User: The target is a phospholipase from Labrys, possibly a single domain of it: MTDPVTHGLVILLHGVAAFGYDLDPLAGVLRRSLPHTAVIAPDAPFAYERGPGRQWYSLEGVTPENRLARIAAARPAFDALIRSLVDAHGLADRLDRVALVGFSQGATLAFDAVARGPWPVGALVLLSGRFVAPEPFTPALATPVLLVHGSADEAVPSEETRRARAMLQEAAMTVESHIVRGVGHTISPTGMKLTRRFLRERL

The starting nanobody is: EVQLVESGGGLVQPGGSLTLSCAASGFTVSTYYMAWYRQAPGKKRELVAYIERRGGTDYMKSVKGRFTISRDNAKNSVYLQMNSLRAEDTAVYYCAAAEVFKIDFYWGQGTLVTVSS

Predicted structure:
Amino acid sequence: MTDPVTHGLVILLHGVAAFGYDLDPLAGVLRRSLPHTAVIAPDAPFAYERGPGRQWYSLEGVTPENRLARIAAARPAFDALIRSLVDAHGLADRLDRVALVGFSQGATLAFDAVARGPWPVGALVLLSGRFVAPEPFTPALATPVLLVHGSADEAVPSEETRRARAMLQEAAMTVESHIVRGVGHTISPTGMKLTRRFLRERL
Amino acid sequence: EVQLVESGGGLVQPGGSLTLSCAASGFTVSTYYMAWYRQAPGKKRELVAYIERRGGTDYMKSVKGRFTISRDNAKNSVYLQMNSLRAEDTAVYYCAAAEVFKIDFYWGQGTLVTVSS
């Protein structure tokens, strides 16, 4: 049941082979910090093929050459999920009060949603993502972006975040980027603090 | 250090039952995704069953209704109860554990189950 006096919505998007509840530590931090904002961590729409959990798109047979097409093909289900949550919270006309926070594969989809469109959300937080420039690149220019990545991430190289920062800065978007030394593929305490601060400033 | 030690494998007749055990050390089983996989000779390792951190379970189609995965947090152990065993269930069974945010599993050494008349 949505709270009709709720001022915002934060949607937390998990990585491959996970569930929304894996983001509960971050969700808890955000709920305490943003008491008038709903924080929801949905499960991705597809079962992971090789183990427990859910995914936004399959990594089976993925290559650098086909990844953009895979991401694009995943967008209809992603968009339907985001639209359902936005509608349930009464924010269809106030996307400036919606934030997307993605980790890993969830970050990949959230980036595409804002960089290709049509999701002009009030804040975008991208944690440890792999990013492909969409074609067309038609970003929501007013959406502020926070990028966070661990320097020791062996699943997704932190260069992905450096490249995404450069791409967004070239488009004259507001972007803040942090490479956290010695951190692997995870949402670190530093990453949680940065996300909390960023969202308090924007929602 | 994470370790998974399987036990309970053996020779059993078709229609029989076995209970496989997986004793974990170096982590708490309720904080990881726990799963059983199996690998028959010449075949790919396949997921048999898993138990997620909040206790939800799922099974491959061919074992649903015959196998039950369970977890005992006090003993830091995971079990696979296998009933109505068939020849095609013959395989090395592996206990596997996955940490939050990681998709790679830690693996046990395996325990052989042979279903033969």

All structures and outcomes here are model predictions rather than experimental results.

The first round is Y33E. In the binder's CDR1, Y33 rests against target F19 and P52 and hydrogen-bonds to D22. Is the prediction a gain, a loss or no change?

Expert: A loss, so the starting design remains the template. No reliable pose emerges. Glutamate probably sacrifices ring packing and puts a negative charge beside target D22.

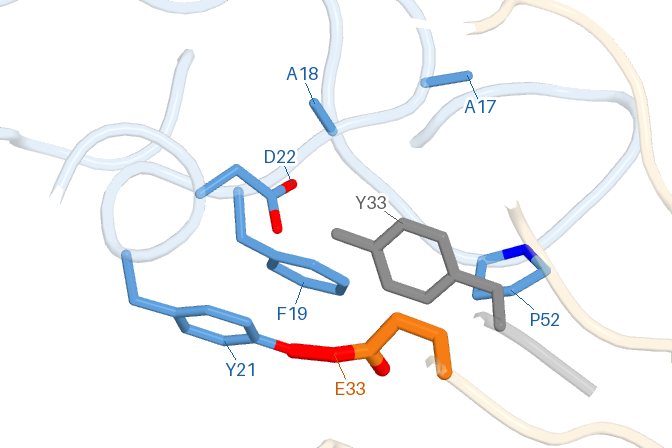
Y33E near target F19, D22 and P52, with the old side chain gray, the new one orange and target residues blue. These views use one predicted model apiece and draw its polar contacts as dashes; only those that persist from model to model count as bonds in the text.

User: In CDR3, F105 touches target P52. Is F105N neutral for predicted binding?

Expert: No, it's beneficial, and it joins the template. N105 makes no lasting contact, but binder Y50 now reaches target F19. Removing the ring may let the neighboring surface settle closer.

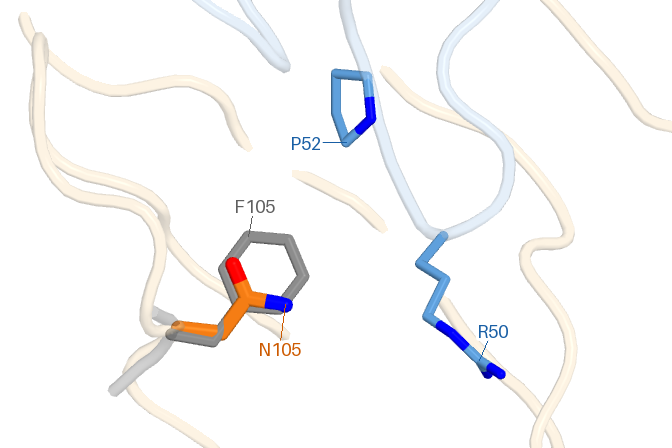
F105N near target R50 and P52.

User: Binder Y33, R53 and V100 all contact target D22, while F101 meets target F103, T186 and I187. Does Y33E/R53K/V100I/F101R weaken or strengthen predicted binding?

Expert: It weakens it greatly, leaving no dependable pose. Y33E, already harmful alone, may contribute, but the four effects can't be separated.

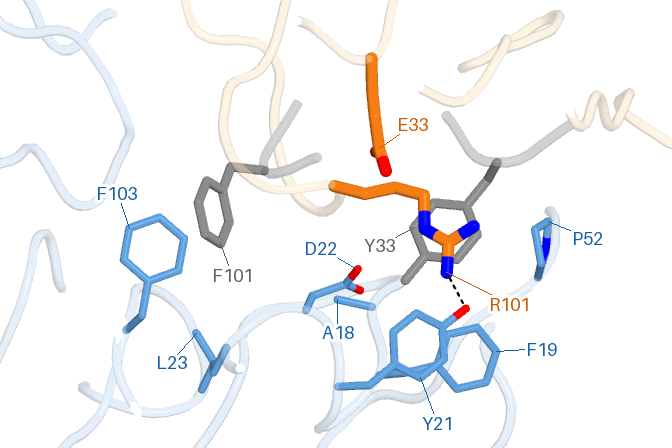
F101R and Y33E near target F19, D22 and F103.

User: K102 in CDR3 has no stable target contact. Predict the consequence of K102L for engagement.

Expert: Probably much weaker engagement. The binder's placement becomes uncertain, and the contacts don't explain why.

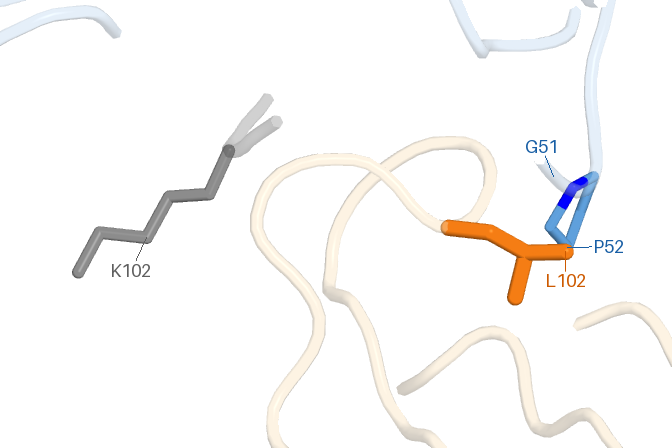
K102L laid onto the template's pose, near target G51 and P52.

User: Binder E52 lies against target F19 and hydrogen-bonds to Y21, while binder D58, A98 and N105 have no steady partners. How would predicted affinity compare with E52D/D58S/A98Q/N105F?

Expert: Far lower than the template's, with no convincing pose. Shortening E52 or undoing F105N could each contribute.

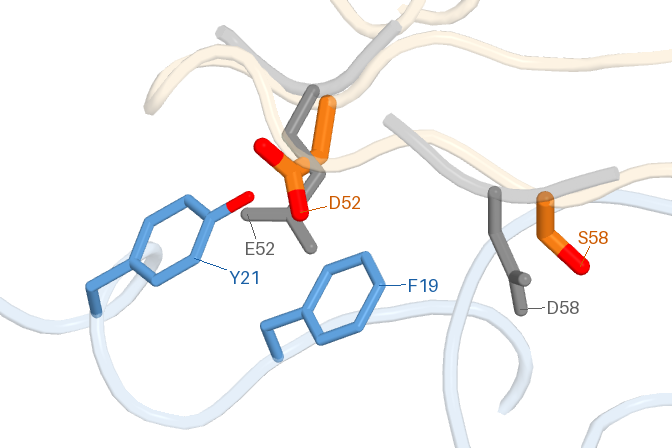
E52D and D58S, with target F19 and Y21.

User: Binder R53 and R54 form salt bridges to target D22 and D24, while Y33 and F101 supply aromatic packing. Gain, loss or no change from Y33M/R53Y/R54W/F101S?

Expert: A large predicted loss, and the pose is unresolved. Giving up both positive charges and both original rings probably removes too much of the interface.

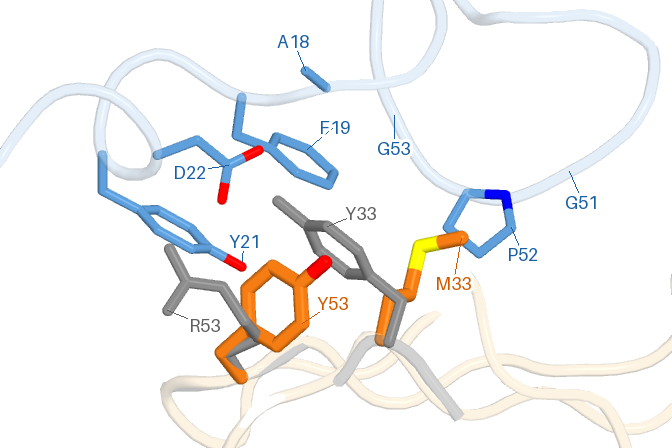
R53Y and Y33M laid onto the template's pose, near target F19, Y21 and D22.

User: Binder E52 touches target F19 and Y21, and V100 touches target D22. Binder T31 and N105 hold nothing consistently. Is T31S/E52D/V100P/N105F neutral for binding?

Expert: No, it's predicted to be very detrimental. There is no trustworthy pose, and this round can't single out a cause.

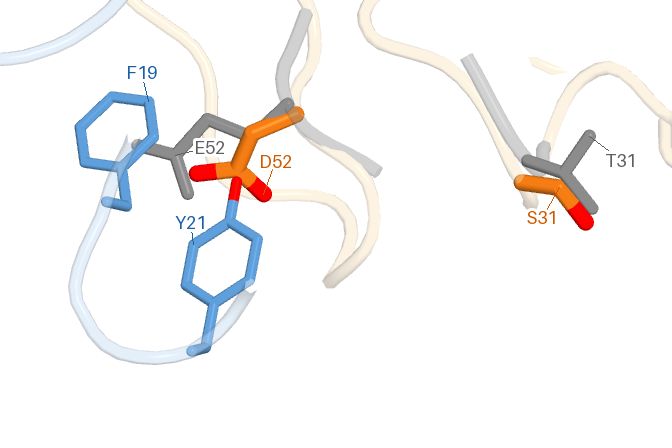
E52D and T31S, with target F19 and Y21.

User: A98 in CDR3 makes no regular target contact. Does A98V weaken or strengthen binding?

Expert: It weakens predicted binding. The variant has no settled placement, so contacts offer no explanation.

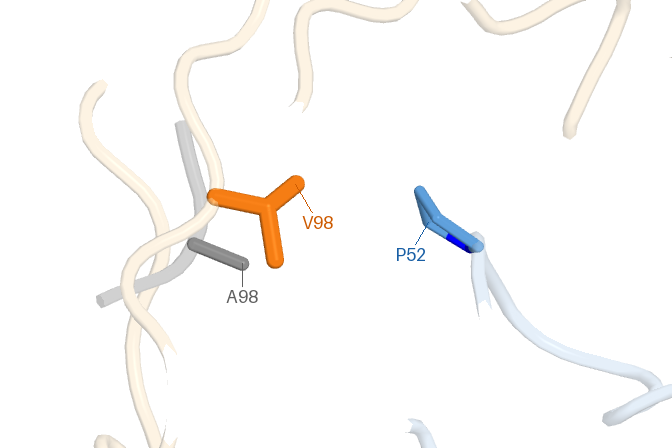
A98V near target P52.

User: Binder I103 touches target V16, and E52 meets target F19 and Y21. Binder A98 and N105 lack firm contacts. What do you predict for engagement with E52D/A98V/I103T/N105F?

Expert: Probably much weaker engagement, with no clear pose. Threonine may offer target V16 less hydrophobic surface, but the other changes confound that reading.

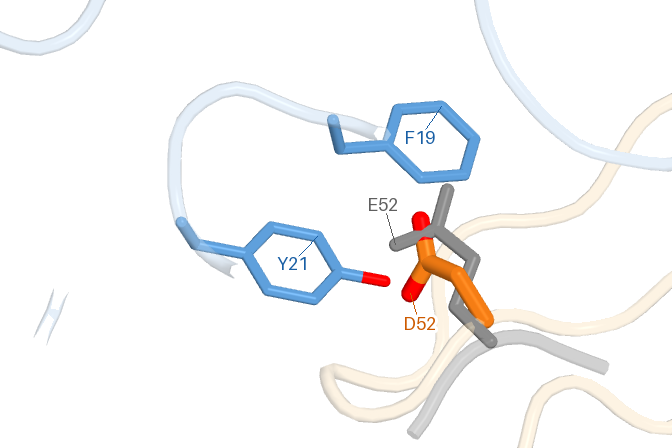
E52D near target F19 and Y21.

User: Binder Y33 and Y50 cover target F19 and P52, R54 pairs with target D24, and F101 meets target F103, T186 and I187. Imagine the template with Y33P/Y50W/R54S/F101V. How would its affinity compare?

Expert: Far lower in the prediction, which finds no reliable arrangement. Lost packing, a lost salt bridge and backbone strain from proline are all plausible causes.

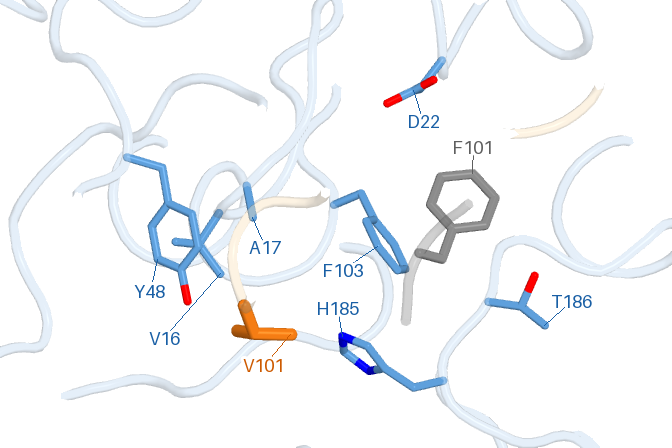
F101V laid onto the template's pose, near target V16, F103 and T186.

User: E52 in CDR2 lies against target F19 and Y21, hydrogen-bonding to the latter. Gain, loss or no change from E52D alone?

Expert: A large predicted loss, without a credible pose. Aspartate keeps the charge but is one carbon shorter, so reach probably matters. This change could be enough to explain the earlier losses that include it.

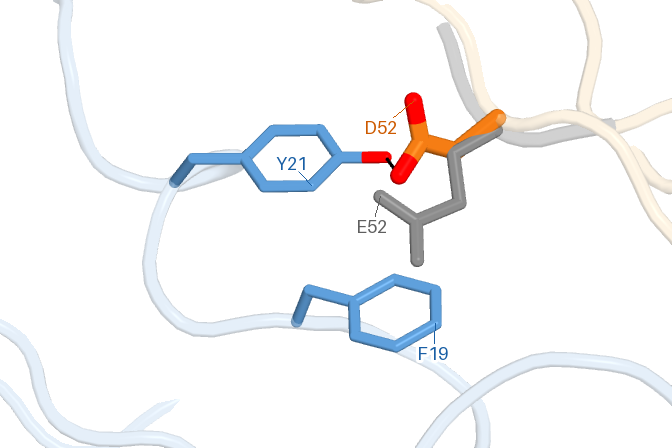
E52D beside target F19 and Y21.

User: Binder A35 grazes target P52, Y50 covers target F19 and P52, and R53 and V100 contact target D22. Is A35L/Y50S/R53Y/V100G neutral?

Expert: No, it's highly detrimental to predicted binding, and the placement is uncertain. Serine and glycine probably strip away packing, while tyrosine cannot keep R53's salt bridge.

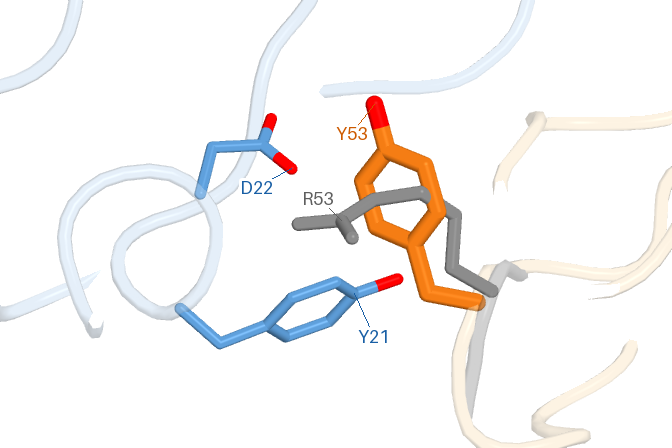
R53Y laid onto the template's pose, near target Y21 and D22.

User: Binder V100 touches target D22, while M34, A98 and K102 have no persistent target contacts. Does M34N/A98V/V100P/K102L weaken or strengthen binding?

Expert: It greatly strengthens predicted binding and becomes the template. V98 meets target P52, P100 meets target A18 and D22, and L102 nestles against target V16, A17 and Y48. Binder F101 trades target T186 and I187 for H14 and G15, and gains a backbone-to-backbone hydrogen bond with A17. Binder N34 has no steady target partner.

A98V and K102L each hurt alone, so context matters. Proline may shape CDR3 so that both side chains fit, but no variant isolates its contribution or that of M34N.

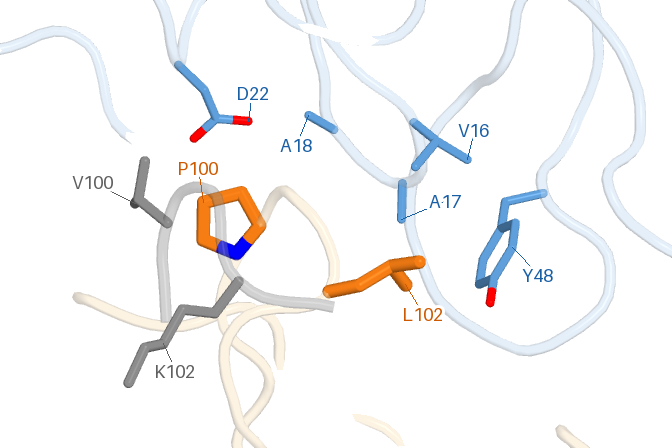
V100P and K102L near target V16, A17, A18, D22 and Y48.

User: Binder V98 now sits against target P52. Predict the consequence of V98K for engagement.

Expert: Probably weaker engagement. K98 touches target A17 and hydrogen-bonds to its backbone, and binder Y33 adds packing against target D22. However, P100 loses target A18, and F101 slips from target H14 and G15 back to T186 and I187. The long, charged side chain seems to disturb CDR3 more than its hydrogen bond repays.

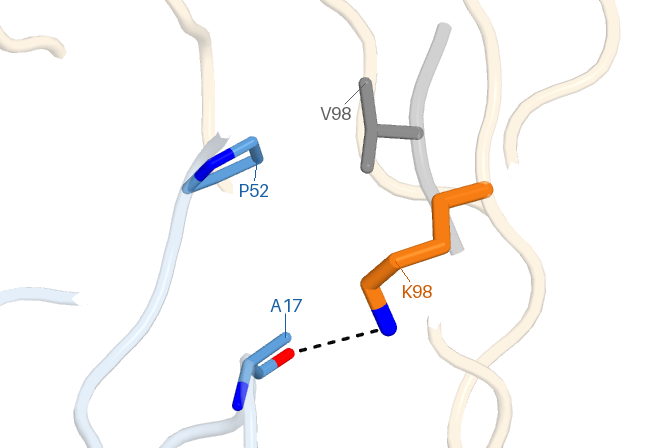
V98K near target A17 and P52.

User: Binder L102 contacts target V16, A17 and Y48. How would the affinity of a version differing only by L102I compare?

Expert: Its predicted affinity is far lower. I102 only brushes target H185, and binder F101 loses its backbone bond to target A17. Isoleucine branches nearer the backbone, which probably spoils the fit despite similar hydrophobicity.

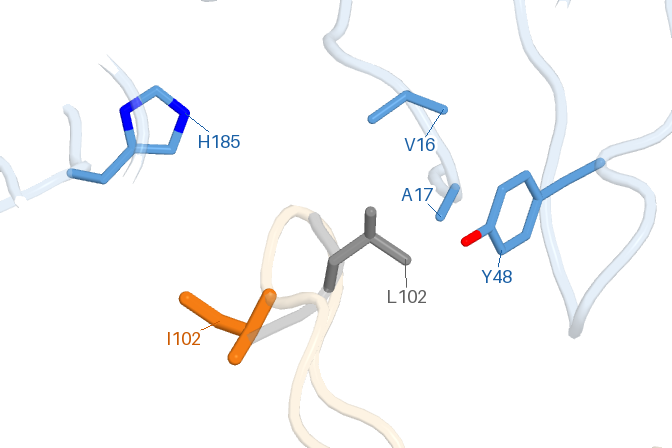
L102I with target V16, A17, Y48 and H185.

User: R53 in CDR2 leans on target Y21, hydrogen-bonds to it through its own backbone, and forms a salt bridge with target D22. Gain, loss or no change from R53Y?

Expert: A large predicted loss, with no well-defined pose. A neutral ring probably can't replace arginine's charge pairing with D22.

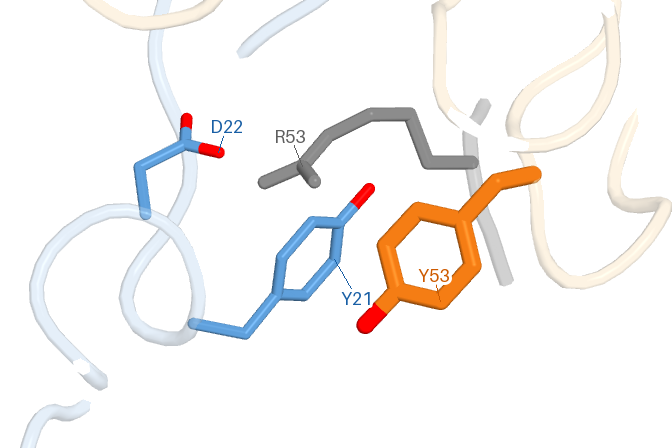
R53Y near target Y21 and D22.

User: Which design is best overall, and what does this target want?

Expert: The best carries M34N/A98V/V100P/K102L/F105N and is predicted to bind far better than the start, with a confidently modelled interface: EVQLVESGGGLVQPGGSLTLSCAASGFTVSTYYNAWYRQAPGKKRELVAYIERRGGTDYMKSVKGRFTISRDNAKNSVYLQMNSLRAEDTAVYYCAAVEPFLIDNYWGQGTLVTVSS

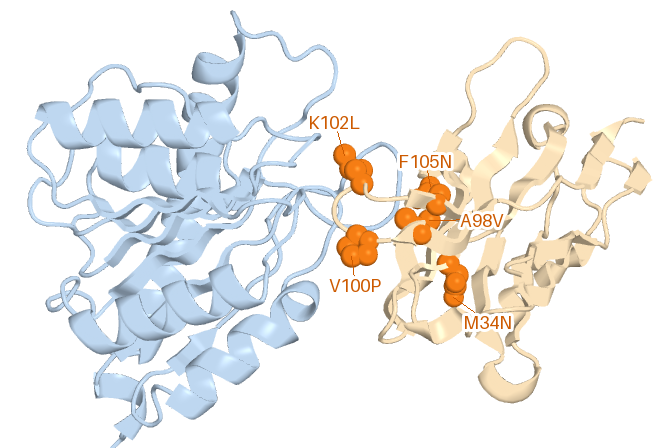
The final complex, with the target pale blue, the binder pale orange and side chains that differ from the start as orange spheres.

The predictions favor tyrosines at binder positions 33 and 50 over target F19 and P52, glutamate at 52 to reach target Y21, and arginines at 53 and 54 facing target D22 and D24. Positions 50 and 54 change only in combinations, so their needs are less certain. Framework Y37 and L47, never varied, contact target R50 and G51.

In CDR3, they favor V98, P100, F101 and L102 as a set, packing around target H14 to A18, Y48 and P52, with asparagine rather than phenylalanine at binder position 105.

They disfavor glutamate at binder position 33, a shorter acid at 52, tyrosine at 53, lysine at 98 and isoleucine at 102, as well as A98V or K102L introduced alone.